Designing a minibinder against the archaeal UPF0310 protein ENG66_05495

A surface rich in arginine poses a double problem: its charged groups need partners when they leave water, and the hydrocarbon stems beneath them need cover. The site considered here, on the archaeal UPF0310 protein ENG66_05495, mixes such arginines with polar loops and aromatic rings.

Target sequence: MDYWLCVTNQDNWRVVVSRGIWGVSERFRRSIELVKPGDKLVFYLVQEKHEGELVPSRVVGVMSVVSEPFVDKRKIFKPAGSAGEEIFPYRVRVKKELIPKGWVEFKPLVDKLKFIKNKQYWTGALRRAMVKIPKEDYELLVQELKKVS

Starting 92-residue binder: MDEEQLKYALDLYNKYKKNGFKEEAEAYLKYSIISDVVIPPDKFASDVAKIIKRALKDKELKEDLNEGELEFMRDILIDDVEEEELEELLKR

Predicted starting complex, target first:
């Protein structure tokens, strides 16, 4: 069983939750192809502005993988900003495991997370759609998410 | 991007520029600003990775980078460069 941090935004997190599908672009194909049924996906949302207010980068929930990787080019995700459409065709089906009412701000956790090797430039690890994380980091993130349930 | 992350991005930008890699420094800085708020489009990220790889072939630049900065370059390149090539590229 492997554990993954998945990076997205609020709009596409809504798609993951409502559709039960996580998807990535070609650049991250090699990562998602390693995903297996029973793996755990922890979702991280980038910093965003919502109606003039800054919402910090944050952890929002856990989904468990329920399918093998598959390809689907149907448009269900929204492109970020004014860039052209992104299909994110490399996909897995997921089901809800832990979706709290709140969220956990990410930056205060950086010093405790083993997968963040560069504490000085910690945002580097979060510019990737999927990152495999050690079980210890997964457990820390789950404990924090339970505090905001 | 918070002030601390911007400062670190500018420090690395200046190291590239100081070592004669002005265009690479500008590509890096643009990447850092954009990717703080979105996962960048594949083509943009791949193009930036090519530009950064070019600069990292320079021994003097790599000697100017600290371990944290080299790890940050690994984070930028890891999805665009084969593992063996990446290890060679980041060796001092």
């Amino acid at each position: 069983m492997d554990y993954w941090l998945c990076v997205t935004n609020q709009d596409n997190w809504r798609v993951v939750v409502s559709r039960g599908i996580w998807g990535v672009s070609e650049r991250f194909r090699r990562s998602i192809e390693l995903v297996k049924p029973g793996d755990k996906l922890v979702f991280y949302l980038v910093q965003e502005k919502h109606e003039g207010e800054l919402v910090p980068s944050r952890v929002v929930g856990v989904m468990s993988v329920v399918s093998e990787p598959f390809v689907d080019k149907r448009k269900i995700f929204k492109p970020a900003g004014s860039a052209g459409e992104e299909i994110f065709p490399y996909r897995v089906r997921v089901k809800k495991e832990l979706i709290p009412k709140g969220w956990v701000e990410f930056k205060p956790l950086v010093d405790k997370l083993k997968f963040i090797k560069n504490k000085q430039y910690w945002t580097g690890a979060l510019r990737r759609a999927m990152v495999k994380i050690p079980k210890e980091d997964y457990e820390l993130l789950v404990q924090e998410l339970k505090k905001v349930s | 991007m918070d002030e601390e992350q911007l400062k670190y991005a500018l420090d690395l930008y200046n190291k590239y520029k100081k070592n004669g890699f002005k265009e690479e420094a500008e590509a890096y800085l643009k990447y850092s600003i954009i990717s703080d708020v979105v996962i960048p489009p594949d083509k943009f990220a791949s193009d930036v990775a090519k530009i950064i790889k070019r600069a990292l072939k320079d021994k003097e630049l790599k000697e100017d980078l600290n371990e944290g900065e080299l790890e940050f370059m690994r984070d930028i390149l890891i999805d665009d460069v084969e593992e063996e090539e990446l290890e060679e590229l980041l060796k001092r």

Every structure and effect on binding below is a computed estimate, not a measurement. Mutations are always in the binder, and target residues are always labelled as such. Each variant is built on the running best, initially the starting design, and is discarded unless stated otherwise.

Against the running best, Y8R+S35G is predicted to give a poorer binder. In helix 1, R8 still lies against target Q120 and Y121, but glycine in helix 2 gives up serine's hydrogen bond to target R127. Either the missing ring or the missing bond could be responsible.

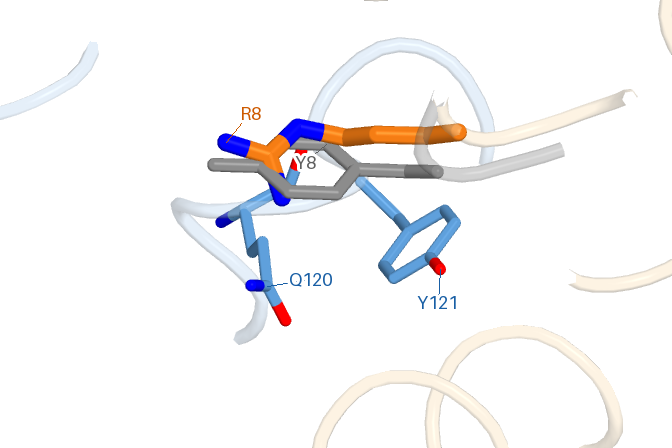
Y8R beside target Q120 and Y121, with the old side chain gray, the new one orange and target residues blue. These views use one predicted model apiece and draw its polar contacts as dashes; only those that persist from model to model count as bonds in the text.

The D42S+E71T variant's predicted binding falls far below the running best. D42, in helix 3, hydrogen bonds to target S25 and the backbone of target E26 and R27; serine reaches only target S25. In helix 5, position 71 shifts from target N118 to K117. The lost backbone bonds seem the likelier cost.

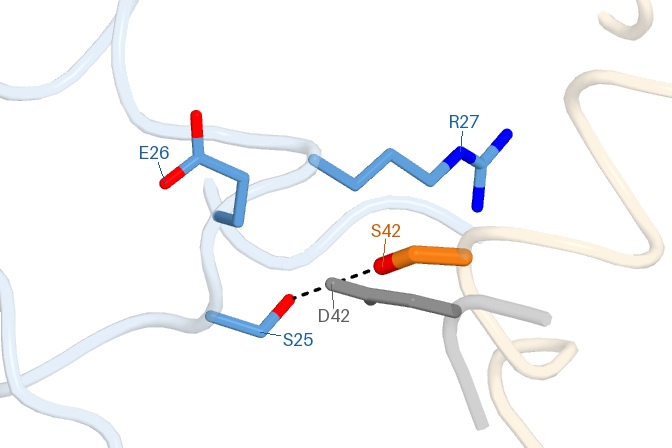
D42S beside target S25, E26 and R27.

The computed binding call for A9V+S32A is a gain. Valine in helix 1 rests on target Y121, which alanine only grazed, while position 32 keeps its backbone hydrogen bond to target R127. Better cover for the ring is a plausible cause, though neither mutation is isolated. Both carry forward.

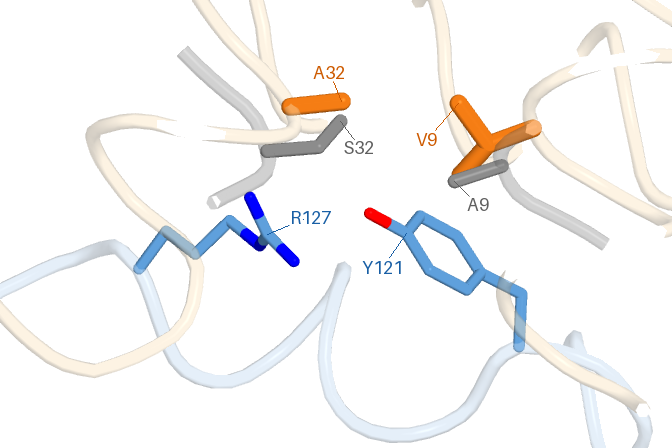
A9V and S32A with target Y121 and R127.

The Q5L+A32L mutant looks like a large step backward in the prediction. L5 cannot make glutamine's hydrogen bond to target T123. L32 adds contact with target R127, but V9 leaves target Y121, suggesting that the leucines unsettle helix 1.

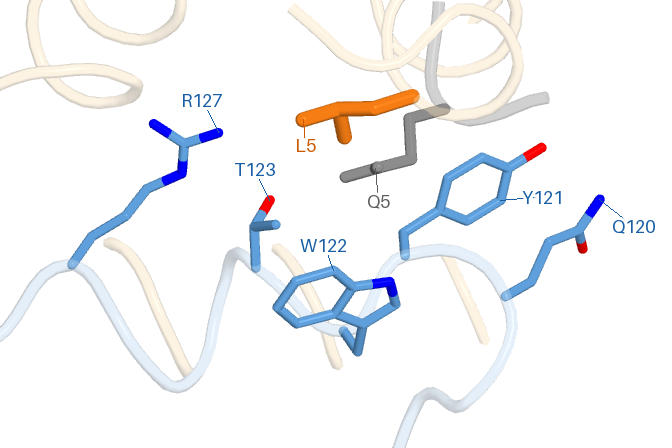
Q5L among target Q120, Y121, W122 and T123.

Y8F+I39L+D42E is predicted to leave the binder poorer than the running best. F8 lacks the hydroxyl that bonded to target N118. Loop residue 39 stays against target V7, R127 and R128 but loses target F28, and the longer E42 misses the backbone of target E26. The costs cannot be separated here.

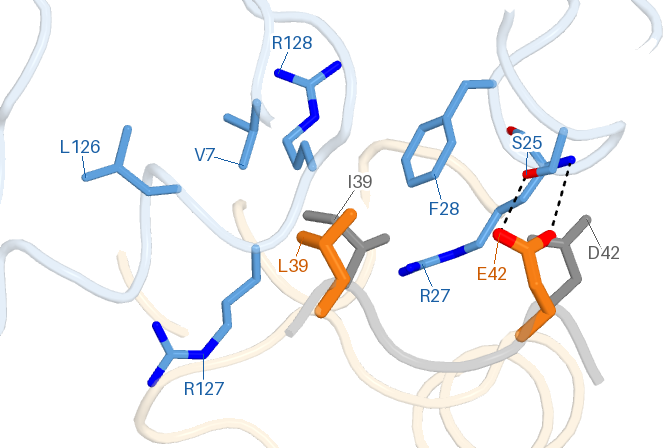
D42E and I39L near target V7, S25, R27, F28, R127 and R128.

The Y8F+V9L+D80Y variant's modelled binding outperforms the running best. F8 and L9 both cover target Y121, and loop residue 80 exchanges a salt bridge with target R27 for packing against it. Aromatic rings often lie favorably on arginine, which may contribute. All three mutations carry forward.

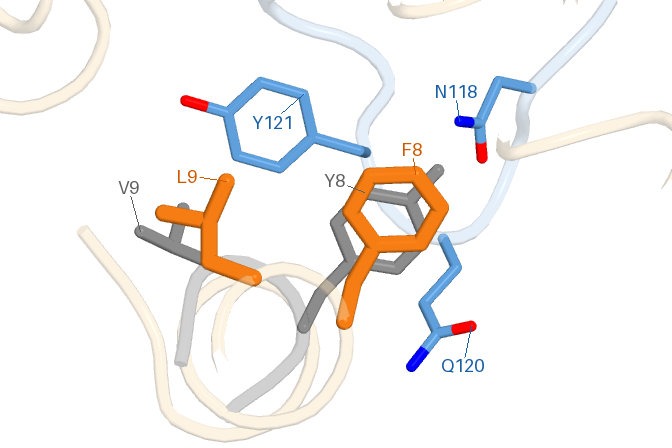
Y8F and V9L beside target N118, Q120 and Y121.

For L9Y, the computed call is a large loss. Tyrosine keeps contact with target Y121 and even adds a hydrogen bond to it, while D75 loses its bond to the backbone of target A125. The bulkier ring may shift how the binder sits.

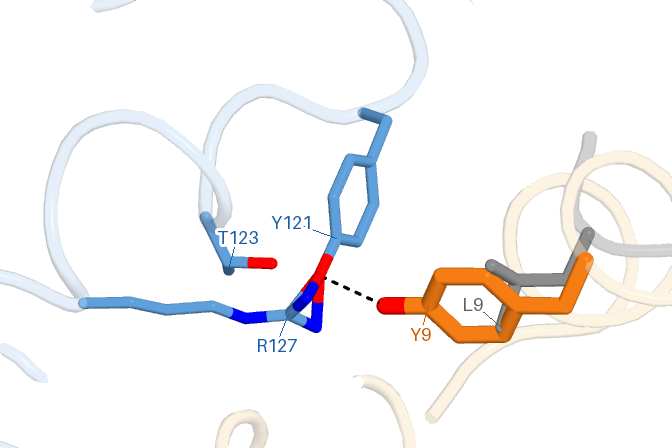
L9Y near target Y121, T123 and R127.

As modelled, the F8T mutant is a step backward. Threonine touches target Y121 but no longer covers target Q120, and L9 also loses its hold on target Y121. A short, branched side chain probably cannot replace the ring's broad face.

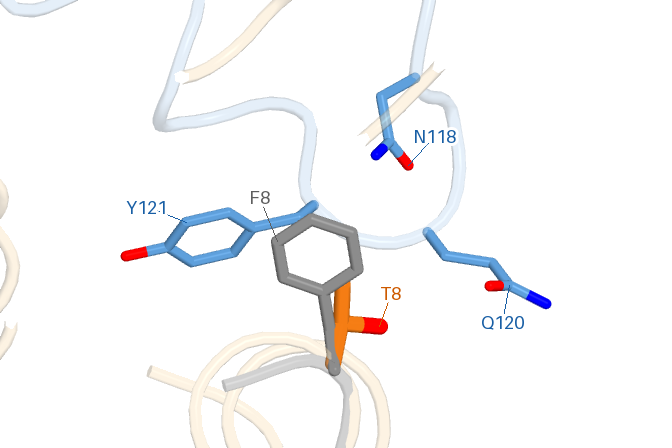
F8T beside target N118, Q120 and Y121.

Against the running best, E71G+E82Q is expected to make a much poorer binder. Glycine abandons target K117 and may loosen helix 5, while neutral glutamine forfeits the loop's salt bridge to target R30. Both remove negative charge from beside a basic residue.

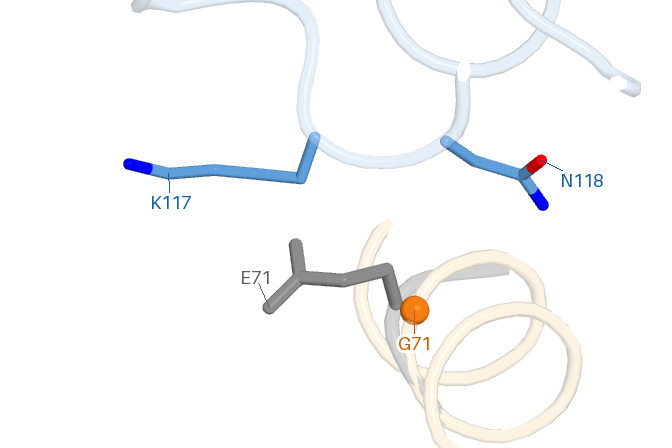
E71G beside target K117 and N118.

The Y31R variant's predicted binding underperforms the running best. This helix 2 tyrosine only brushes target R27 and R127, and arginine finds no lasting partner. The contacts explain little, though repulsion between positive charges is possible.

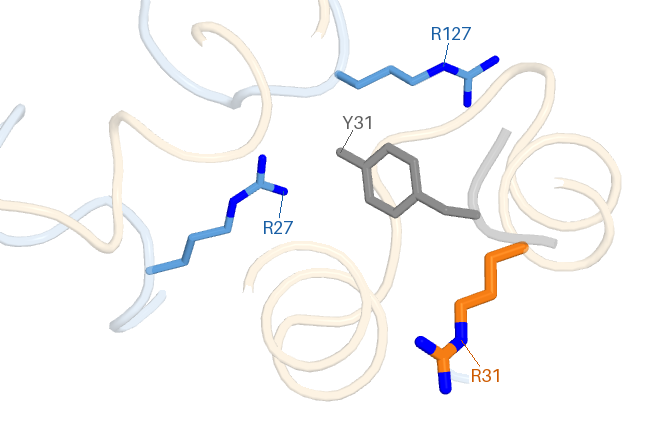
Y31R near target R27 and R127.

The computed call for L9V is a gain, and valine returns to the running best. Both side chains meet target Y121, but now V37 engages target Q47 and R127, and the I78 backbone bonds to target R30, although D36 loses a salt bridge to target R127. The smaller residue may let the binder settle better. By inference, the earlier triple mutant owed its gain to Y8F, D80Y or both.

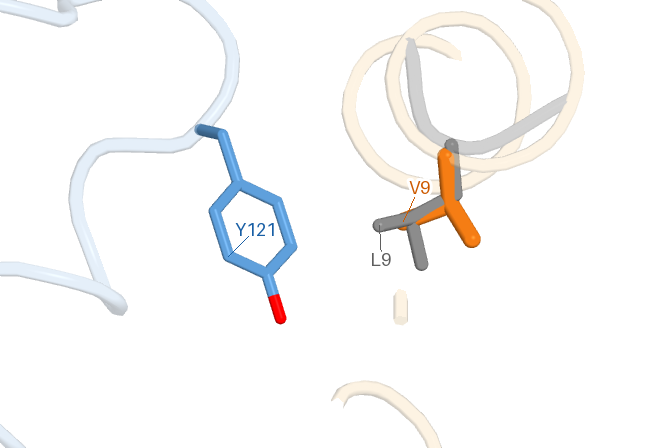
L9V beside target Y121.

The V38L+I39Y+D79A mutant looks like a large predicted setback. Position 38 remains peripheral, but tyrosine vacates the patch that I39 fills among target V7, F28, R127, R128 and A129, perhaps because it is too big. Alanine at loop position 79 also drops the salt bridges to target R27 and R128.

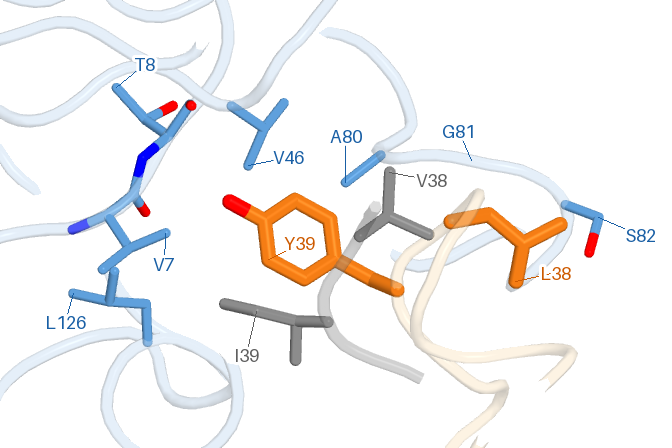
I39Y and V38L with target V7, V46, G81 and S82.

A32W+D42N is predicted to leave a far poorer binder than the running best. Tryptophan gains contact with target Y121, but asparagine loses the hydrogen bonds to target S25 and the target R27 backbone. Since asparagine matches aspartate in size, charge may matter here, although crowding by tryptophan cannot be excluded.

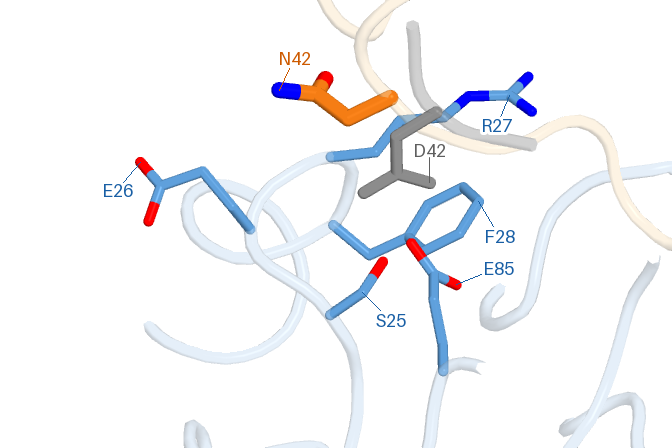
D42N among target S25, E26, R27, F28 and E85.

The E4A+P40A variant's computed binding trails the running best by a wide margin. In helix 1, A4 keeps the backbone hydrogen bond to target Q120 but loses the side-chain one. P40 hardly meets the target, so its value may lie in stiffening the loop: in this variant, neighboring V37 and I39 both shed contacts.

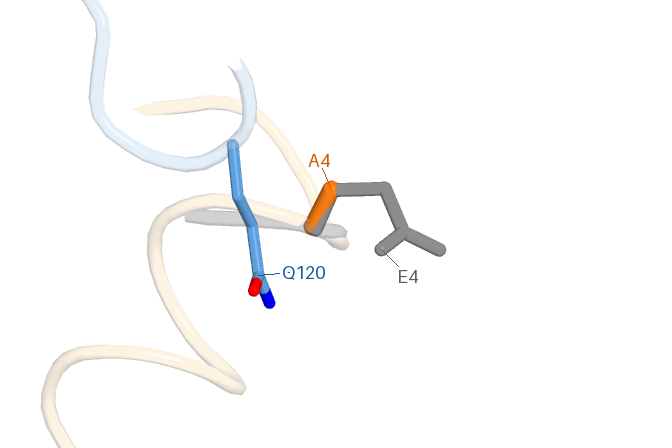
E4A beside target Q120.

The predicted call for D75E+D79Y is a large loss. D75, in helix 5, lies on target G124 and bonds to the backbone of target A125; glutamate pairs with target R128 instead. Y79 still touches target R27 and F28 but cannot form salt bridges. The new ion pair apparently does not repay what both aspartates provided.

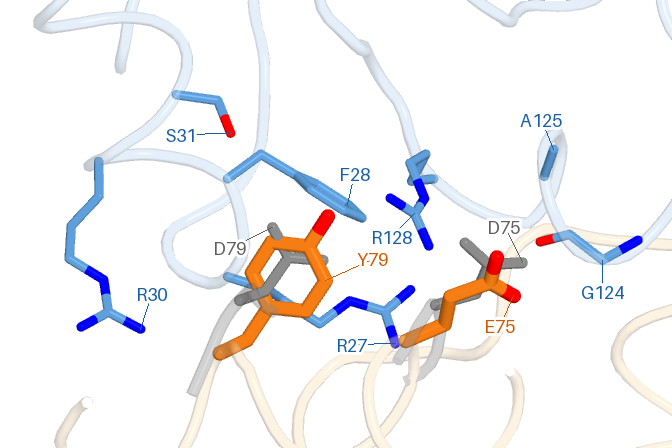
D75E and D79Y with target R27, F28, G124, A125 and R128.

The M1F+E4L+I39M mutant is modelled as a long step backward. At the binder's N terminus, F1 gains contact with target Y121. However, L4 loses the side-chain bond to target Q120, and flexible M39 misses target F28 and A129. Either loss could outweigh the added ring.

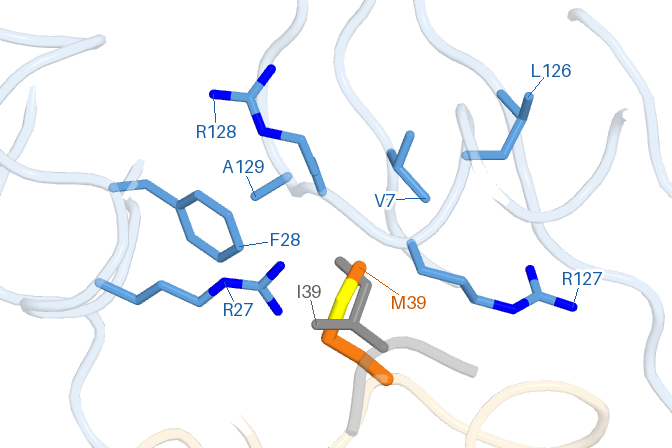
I39M among target V7, F28, R127, R128 and A129.

Against the running best, V37D+I39L is predicted to yield a poorer binder. Leucine keeps isoleucine's partners here. Aspartate, however, leaves target Q47 and R127 for target Y44 and T123, suggesting a rearranged loop. Leucine's different shape may also contribute.

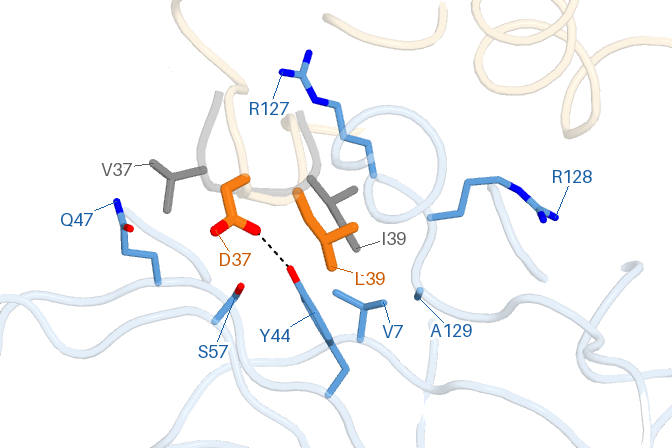
V37D and I39L with target V7, Y44, Q47, R127 and R128.

The best design overall is Y8F+A9V+S32A+D80Y. It is predicted to bind far better than the starting design, with a confidently modelled interface.

Final sequence: MDEEQLKFVLDLYNKYKKNGFKEEAEAYLKYAIISDVVIPPDKFASDVAKIIKRALKDKELKEDLNEGELEFMRDILIDYVEEEELEELLKR

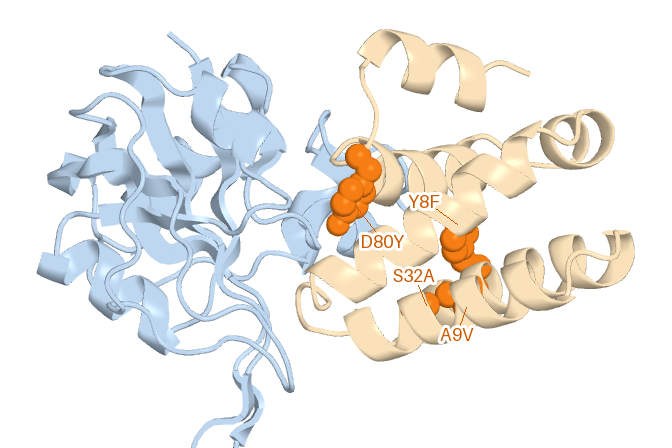
The final complex, with the target pale blue, the binder pale orange and side chains changed from the start as orange spheres.

The predictions favor a binder that covers target Y121 with well-fitted nonpolar groups: an aromatic ring at position 8 and valine, in preference to leucine or tyrosine, at 9. Beside these, they favor keeping E4 and Q5 to hydrogen bond with target Q120 and T123. The patch around target V7 and F28 appears best served by I39, presented on a loop that retains V37 and P40.

Across the polar surface, the predictions favor short carboxylates at 42 and 75 to meet the target's backbone, acids at 79 and 82 for target R27, R128 and R30, and E71 beside target K117. Position 80 accommodates tyrosine against target R27. Most of these preferences come from combined mutations and are less certain than those at 8 and 9. The changes to avoid, on this computed evidence, are adding arginine near the basic surface, enlarging residues that already fit, and trading established hydrogen bonds for hydrophobic bulk.